Student: An arginine in a loop near the target's end sits against an aspartate, an asparagine and a tyrosine of the starting nanobody. The target is a predicted KH-domain RNA-binding protein from Methanopyri, possibly ribosomal, and this may be just one domain of it.

Target: MTQVKRLSGKERRALRARAVLLDPVVRIGKKGLTSGVIQEVDRQLEERGLIKVRFERNILRRYDRKELAEELARKVNAELIDVRGRTAVLFRPREGWRRFHGLSR

Starting nanobody, numbered sequentially: QVQLVESGGGLVQAGGSLRLSCAASRSLSSLLNMGWYRQAPGKQRELVADIYFDSITVYADSVKGRFTIARDNAKNTAYLQMNSLKPEDTAVYYCNAVPLRSNSGPLWGQGTQVTVSS

Co-folded model of the target and the binder:
Amino acid sequence: MTQVKRLSGKERRALRARAVLLDPVVRIGKKGLTSGVIQEVDRQLEERGLIKVRFERNILRRYDRKELAEELARKVNAELIDVRGRTAVLFRPREGWRRFHGLSR
Amino acid sequence: QVQLVESGGGLVQAGGSLRLSCAASRSLSSLLNMGWYRQAPGKQRELVADIYFDSITVYADSVKGRFTIARDNAKNTAYLQMNSLKPEDTAVYYCNAVPLRSNSGPLWGQGTQVTVSS
């Protein structure tokens, strides 16, 4: 069992600073946090560990971005690192217990 | 485009040590993380150790306390120090990295064999 679920304040600040350069890997539109969106965010976290998601304007007319980001983080068991503009940054260290495609590269 | 080259594998007796290296063709600052996976015959590939940027490390439970991952930015190289090796550590070890600014998936090294004899 890894012990990296909780981040120090220093670690959080370091991740936030570096995450500015990330490109969003998931876009979340008017349908919200569907099971499909949650599964894709989970998959991206499993592959990358630190990801940025983008909320489309149409969902933000209906929901607060901070509340959406917090709910997403809970659903995928990730640390919420940053919320700014229409983006949120999530961290869940890769754990390696998930299946990987064999030797394809 | 980043290329990863592993080295440092080999045959070692149980209880021994090995140090794997993974040299990147570009600055490590262009990578989100570097890590090692391993795959033993007939088993699935598993994460062994991961380092995000230069400070946040993660280890599989099976290697915690025995393996240490670190970066040397001057040499564009990550290292996996493997101590107290056991026969069950026998596997091909693959270096892996995720580009910071790419939408492509992880990059993989060619693999290096580690064999631990009893």
């Amino acid at each position: 069992m890894t012990q990296v679920k909780r981040l120090s304040g220093k670690e959080r600040r370091a991740l936030r600073a570096r995450a500015v350069l990330l490109d969003p890997v998931v876009r979340i539109g008017k349908k919200g946090l569907t099971s499909g969106v949650i599964q894709e965010v989970d998959r991206q976290l499993e592959e990358r560990g630190l990801i940025k998601v983008r909320f489309e304007r149409n969902i933000l007319r209906r929901y607060d971005r901070k509340e959406l980001a917090e709910e997403l983080a809970r659903k995928v068991n990730a640390e919420l690192i940053d919320v700014r503009g229409r983006t949120a940054v999530l961290f869940r260290p890769r754990e390696g217990w998930r299946r990987f495609h064999g030797l394809s590269r | 485009q980043v290329q990863l080259v592993e080295s440092g594998g080999g045959l070692v007796q149980a209880g021994g040590s090995l140090r794997l290296s993974c040299a990147a063709s570009r600055s490590l600052s262009s990578l989100l993380n570097m890590g090692w996976y391993r795959q033993a015959p007939g088993k699935q590939r598993e994460l062994v150790a991961d380092i995000y940027f230069d400070s946040i490390t993660v280890y599989a439970d099976s290697v915690k306390g025995r393996f240490t991952i670190a970066r040397d930015n001057a040499k564009n190289t990550a290292y996996l120090q493997m101590n107290s090796l056991k026969p069950e550590d026998t596997a091909v070890y693959y270096c892996n990295a995720v580009p910071l600014r790419s939408n492509s998936g992880p990059l993989w090294g060619q693999g290096t064999q580690v064999t631990v004899s009893s």

Tutor: That is the target's Arg94, which forms a salt bridge with binder Asp50. The complexes here are models, so every binding outcome is a prediction, not a measurement. Each round is compared with the best design so far, the incumbent.

Student: Binder Tyr52, in CDR2, rests on target Gly49, Phe91 and Pro93 and hydrogen-bonds to Arg94's backbone. Does Tyr52Arg reduce affinity?

Tutor: Yes, predicted affinity falls sharply, and no reliable pose emerges. A flexible, charged chain probably cannot replace a ring on this largely nonpolar patch.

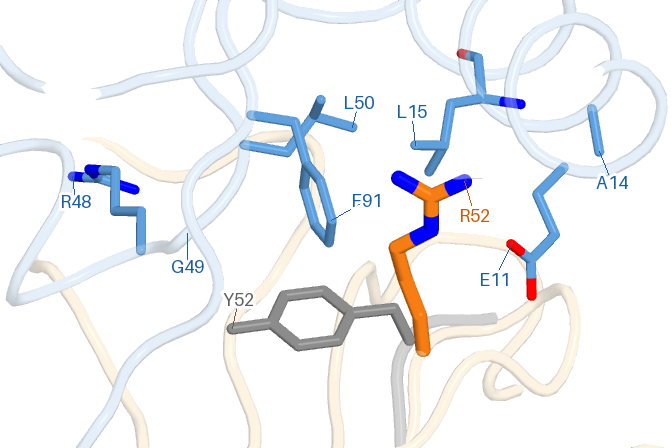
Tyr52Arg laid onto the earlier pose near target Gly49, Leu50 and Phe91, with the old side chain gray, the new one orange and target residues blue. Here and below, any dashes link polar atoms that lie close in one sampled model; the text counts only contacts that most of the models share.

Student: Binder Ile56, also in CDR2, contacts target Glu11, Leu15 and Phe91. Before I order Ile56Ser, does it hurt binding?

Tutor: Yes, predicted binding suffers badly, with no dependable placement. Serine is likely too small and polar to cover Leu15 and Phe91.

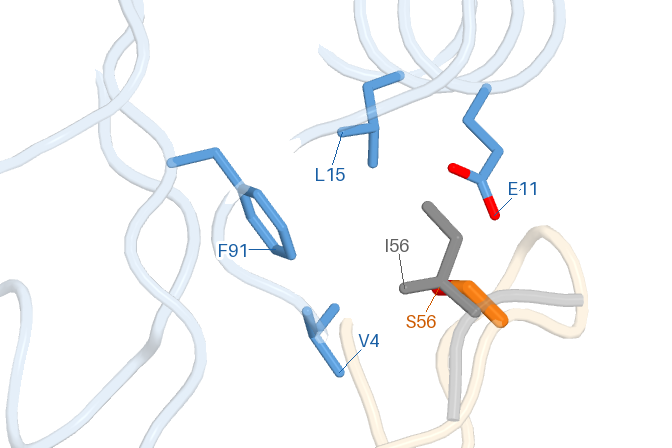
Ile56Ser laid onto the earlier pose near target Glu11, Leu15 and Phe91.

Student: Back to the tyrosine against target Phe91. After Tyr52Asn, does binding go down?

Tutor: Yes, it is predicted to go far down, and the pose is uncertain. Asparagine can hydrogen-bond, but presumably lacks the ring's reach and broad surface.

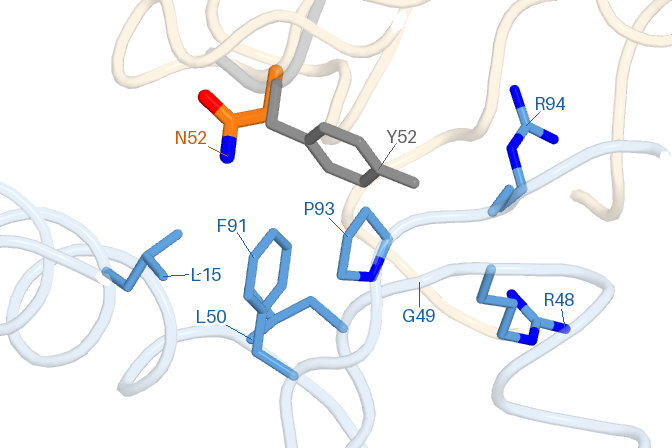
Tyr52Asn laid onto the earlier pose near target Gly49, Phe91, Pro93 and Arg94.

Student: Binder Asn96, in CDR3, hydrogen-bonds to target Arg94. Would Asn96Tyr mature affinity?

Tutor: No, it erodes predicted affinity and leaves the docking unresolved. A ring may crowd an arginine that the small amide suits.

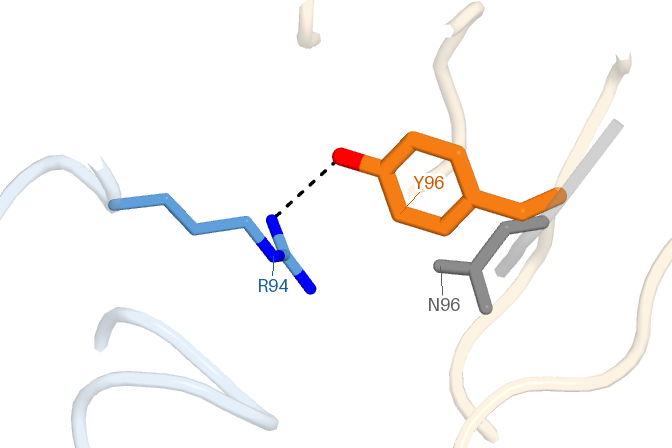
Asn96Tyr beside target Arg94.

Student: In CDR3, Val98 leans on target Arg48, Arg101 hydrogen-bonds to target Leu21's backbone, and Gly105 grazes target Glu47. What's the verdict on Val98Lys, Arg101Phe and Gly105Arg together?

Tutor: Unfavorable: weaker predicted binding, without a trustworthy pose. Lysine near Arg48 could be repelled, but no single change can be blamed.

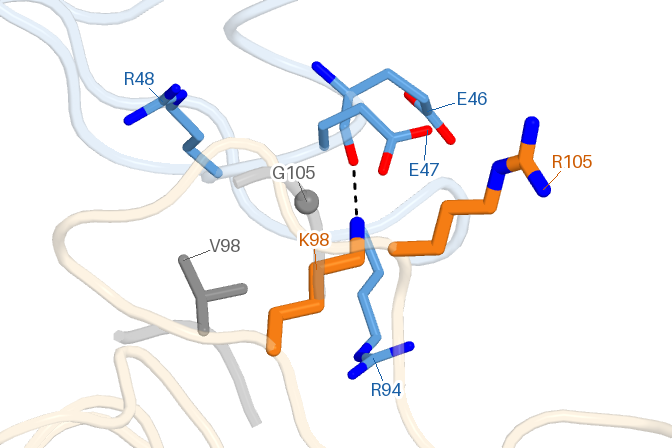
Val98Lys and Gly105Arg near target Glu47, Arg48 and Arg94.

Student: Does Val98Glu alone, replacing that valine against target Arg48, reduce affinity?

Tutor: Yes, computed affinity decreases, and the model settles on no clear arrangement. Opposite charges look attractive, but this spot may need nonpolar contact with the arginine's stem.

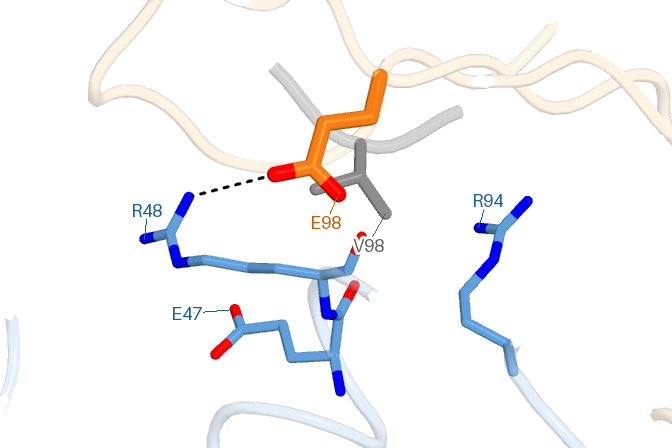
Val98Glu near target Glu47, Arg48 and Arg94.

Student: Binder Ser55, in CDR2, has no steady target contact. If I order Ser55Ile, does binding suffer?

Tutor: No, it is predicted to help greatly, and this becomes the incumbent. Isoleucine lies on Ala14, Leu15 and Arg18 of a target helix, and its backbone hydrogen-bonds to that of target Ser104. The pose shifts: binder Arg101 reaches target Asp23, while Tyr52 leaves Pro93. Covering the helix's nonpolar face probably explains the gain.

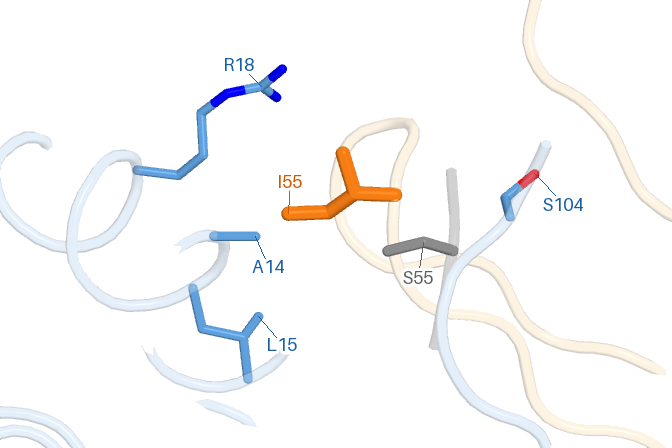
Ser55Ile with target Ala14, Leu15, Arg18 and Ser104.

Student: Binder Leu32, in CDR1, sits against target Arg48 and Leu50. Does binding drop after Leu32Trp?

Tutor: Yes, the prediction goes down. Tryptophan finds no steady contact, and although binder Asn103 gains a backbone hydrogen bond to Arg48, Leu100 and Arg101 lose their packing on target Leu21 and Asp23. The ring seems too bulky here.

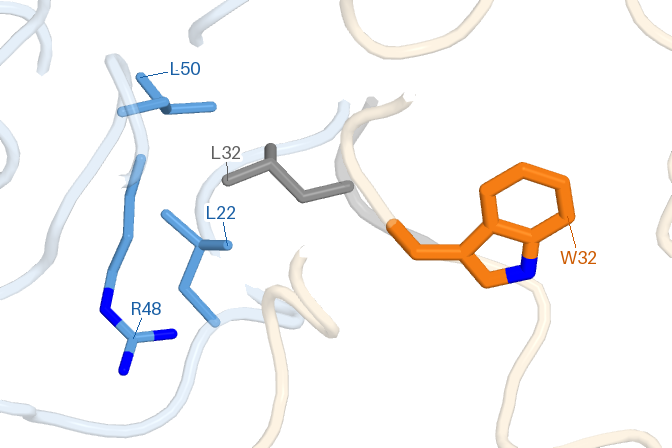
Leu32Trp near target Leu22, Arg48 and Leu50.

Student: Binder Phe53, in CDR2, covers target Arg18 and Leu50. Is Phe53Leu affinity-maturing?

Tutor: No, modelled affinity erodes. Leucine touches Ala14, Leu15 and Arg18 but misses Leu50. Binder Ile55 is displaced from Ala14 and Arg18, and Asp54 loses its salt bridge to Arg18. Phenylalanine may keep this loop in register.

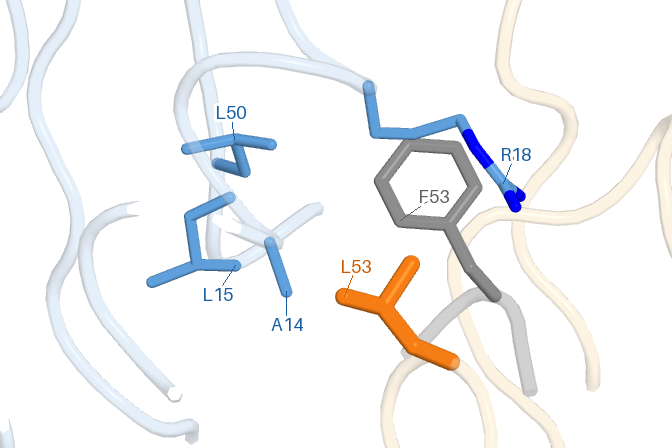
Phe53Leu with target Ala14, Leu15, Arg18 and Leu50.

Student: Val98 still rests on target Arg48. What's the verdict on Val98Glu now that Ile55 is present?

Tutor: Unfavorable: much weaker predicted binding. Glutamate only brushes target Arg94, and binder Arg101, Ser104 and Pro106 lose contacts with target Asp23, Arg48 and Glu47, respectively. The valine apparently helps seat CDR3.

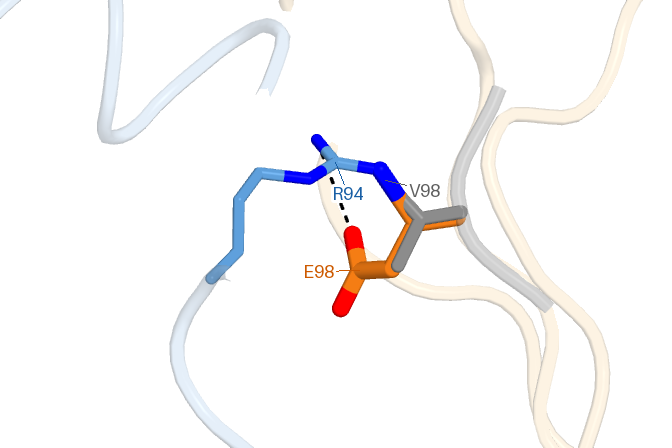
Val98Glu near target Arg94, with the old binder laid onto the new pose.

Student: Binder Ile56 now touches target Glu11, Leu15 and Phe100. Does Ile56Val reduce affinity?

Tutor: No, predicted affinity increases, giving a new incumbent. Valine keeps Glu11 and Leu15 and trades Phe100 for Leu7, though binder Arg101 slips off Asp23. Unlike serine, it stays nonpolar and branched, and its smaller size may fit better beside Ile55.

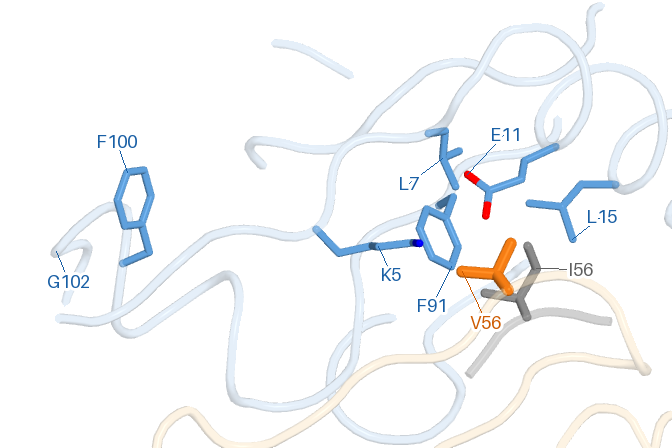
Ile56Val with target Leu7, Glu11, Leu15, Phe91 and Phe100.

Student: Binder Asp54 forms a salt bridge with target Arg18. Would ordering Asp54His cost me binding?

Tutor: Yes, binding is expected to suffer. Histidine holds no steady contact, the pose moves, and binder Ile55 leaves Leu15. New contacts elsewhere, including Tyr37 on Arg94, apparently cannot make up for the lost charge pair.

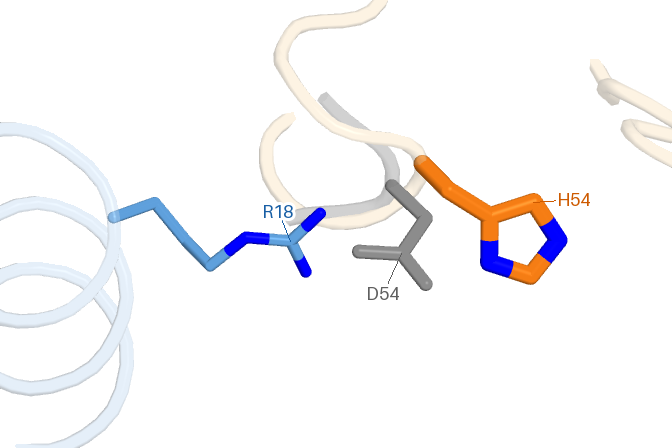
Asp54His near target Arg18.

Student: Binder Ser102, in CDR3, only skims target Asp23, Pro24, Val25 and Arg48. After Ser102Asn, does binding go down?

Tutor: No, it stays about level in the prediction, so the incumbent stands. Asparagine skims Asp23 and Arg48, suggesting that neither side chain contributes much.

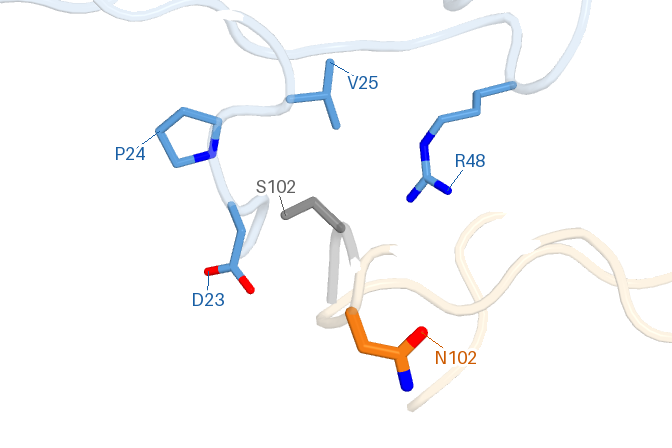
Ser102Asn near target Asp23, Pro24, Val25 and Arg48.

Student: Binder Asn33, in CDR1, lightly touches target Arg48 and Arg94. Would Asn33Glu mature affinity?

Tutor: No, predicted affinity erodes severely. Glutamate does lie against Arg94 and form a salt bridge, so the contacts don't explain the loss. Possibly another acid is unwelcome where binder Asp50 already pairs with that arginine.

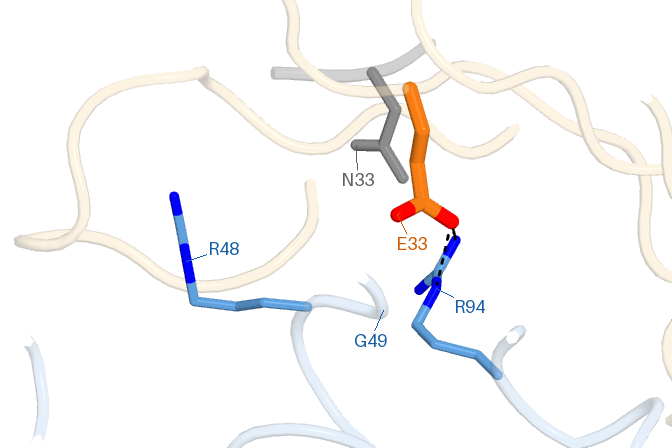
Asn33Glu with target Arg48, Gly49 and Arg94.

Student: Binder Phe53 contacts target Arg18 and Leu50; Val56 contacts Leu7, Glu11 and Leu15; Leu100 touches Leu21 and makes a backbone hydrogen bond with Arg48. Your verdict on Phe53Tyr, Val56Met and Leu100Ile together?

Tutor: Unfavorable: far weaker computed binding. The pose shifts, tyrosine keeps only Arg18, methionine adds Phe91, and isoleucine swaps its predecessor's contacts for Leu22. As with Phe53Leu, contact with Leu50 is lost, but the changes cannot be separated.

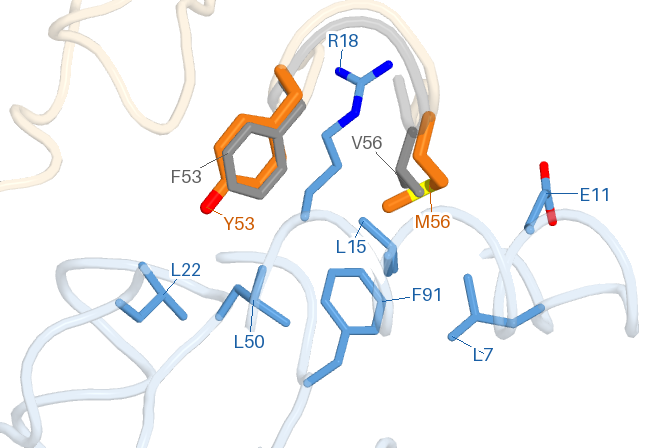
Val56Met and Phe53Tyr with target Leu7, Leu15, Arg18, Leu50 and Phe91.

Student: Binder Leu32 lies on target Arg48 and Leu50. In CDR3, Asn103 has no steady partner and Ser104 grazes Arg48. Do Leu32Gln, Asn103Arg and Ser104Ala together reduce affinity?

Tutor: No, modelled affinity rises, and all three join the incumbent. Glutamine nestles against Leu22 and Leu50 and hydrogen-bonds to the backbones of Arg48 and Leu50. The backbones of binder Arg103 and Ala104 now bond to Arg48, in place of Pro99 and Leu100. Better-satisfied polar groups may explain the gain, though no one change can take the credit.

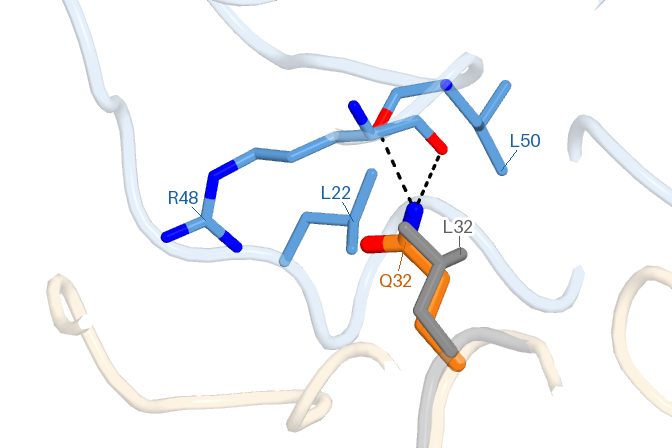
Leu32Gln with target Leu22, Arg48 and Leu50.

Student: Binder Leu28, in CDR1, makes no steady contact, while Ser102 and Ala104 bond to target Arg48 through their backbones. Before I order Leu28Ile, Ser102Gly and Ala104Gly together, do they hurt?

Tutor: No, they are predicted to be essentially neutral and are not kept. Ile28 stays clear of the target, Gly104 retains the Arg48 bond, and Gly102 bonds to Asp23 instead. Backbone bonds need no side chain, which may explain the tolerance.

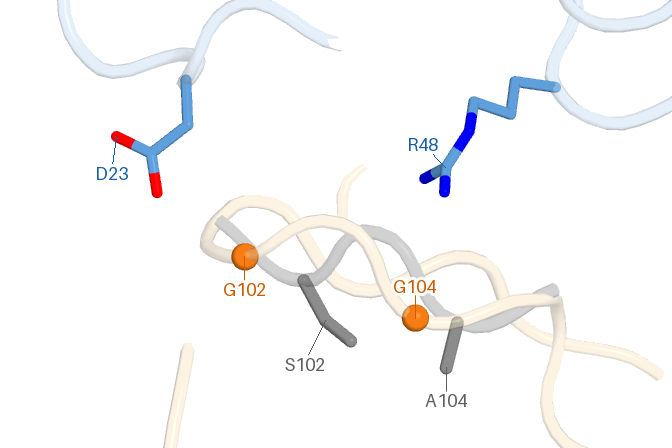
Ser102Gly and Ala104Gly with target Asp23 and Arg48.

Student: Binder Tyr52 now lies across target Gly49, Leu50 and Phe91. Does binding go down after Tyr52Ile?

Tutor: Yes, predicted binding goes down. Isoleucine makes only glancing contact with Leu15, Leu50 and Phe91. Taken with arginine and asparagine, this suggests that the ring's shape matters as well as its nonpolar character.

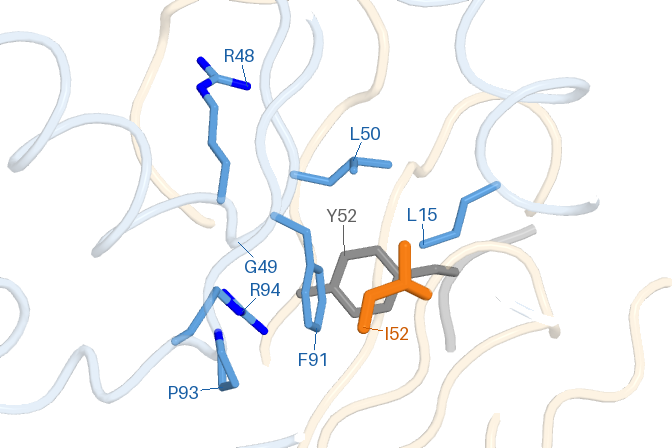
Tyr52Ile with target Leu15, Gly49, Leu50 and Phe91.

Student: Binder Ser102 has that backbone bond to target Arg48. Would Ser102Gly alone mature affinity?

Tutor: No, predicted affinity stays roughly flat, and the incumbent remains. Glycine's backbone bonds to Asp23, and binder Arg103 picks up target Val25, apparently an even exchange.

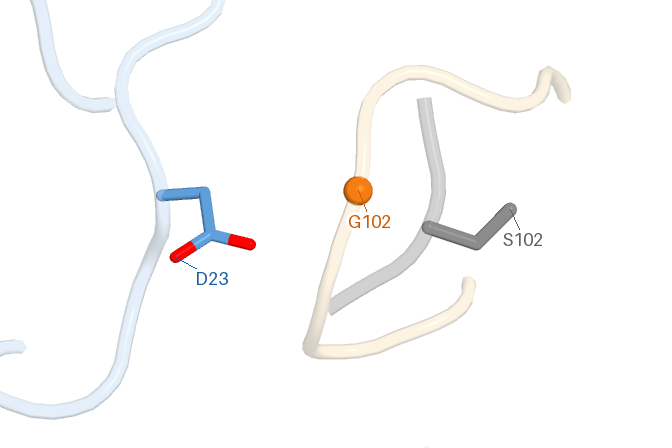
Ser102Gly with target Asp23.

Student: Which design is best overall?

Tutor: The one carrying Leu32Gln, Ser55Ile, Ile56Val, Asn103Arg and Ser104Ala. It is predicted to bind far better than the start, with a confidently modelled interface.

Final nanobody: QVQLVESGGGLVQAGGSLRLSCAASRSLSSLQNMGWYRQAPGKQRELVADIYFDIVTVYADSVKGRFTIARDNAKNTAYLQMNSLKPEDTAVYYCNAVPLRSRAGPLWGQGTQVTVSS

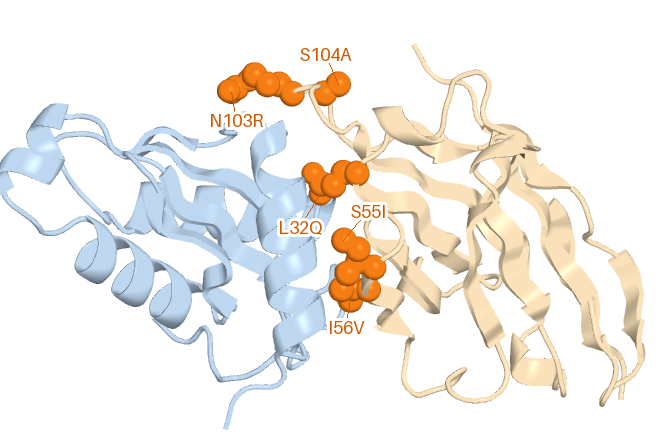
The final complex, with the target pale blue, the binder pale orange and side chains that differ from the start as orange spheres.

Student: So what does this target want from a binder?

Tutor: The predictions favor a largely nonpolar CDR2: Tyr52 across target Gly49, Leu50 and Phe91, Phe53 spanning Arg18 and Leu50, and branched Ile55 and Val56 against the helix around Leu15. They favor keeping Asp54 paired with target Arg18, and Asp50 and compact Asn96 at Arg94. Around target Arg48, they favor nonpolar Val98 and, as a package, Gln32 with Arg103 and Ala104, which bond through their backbones. Binder position 102 tolerates the small residues tried.

They disfavor giving up the ring at binder position 52 or 53, serine at 56, bulky rings at 32 or 96, and glutamate at 33 or 98, however inviting the nearby arginines look.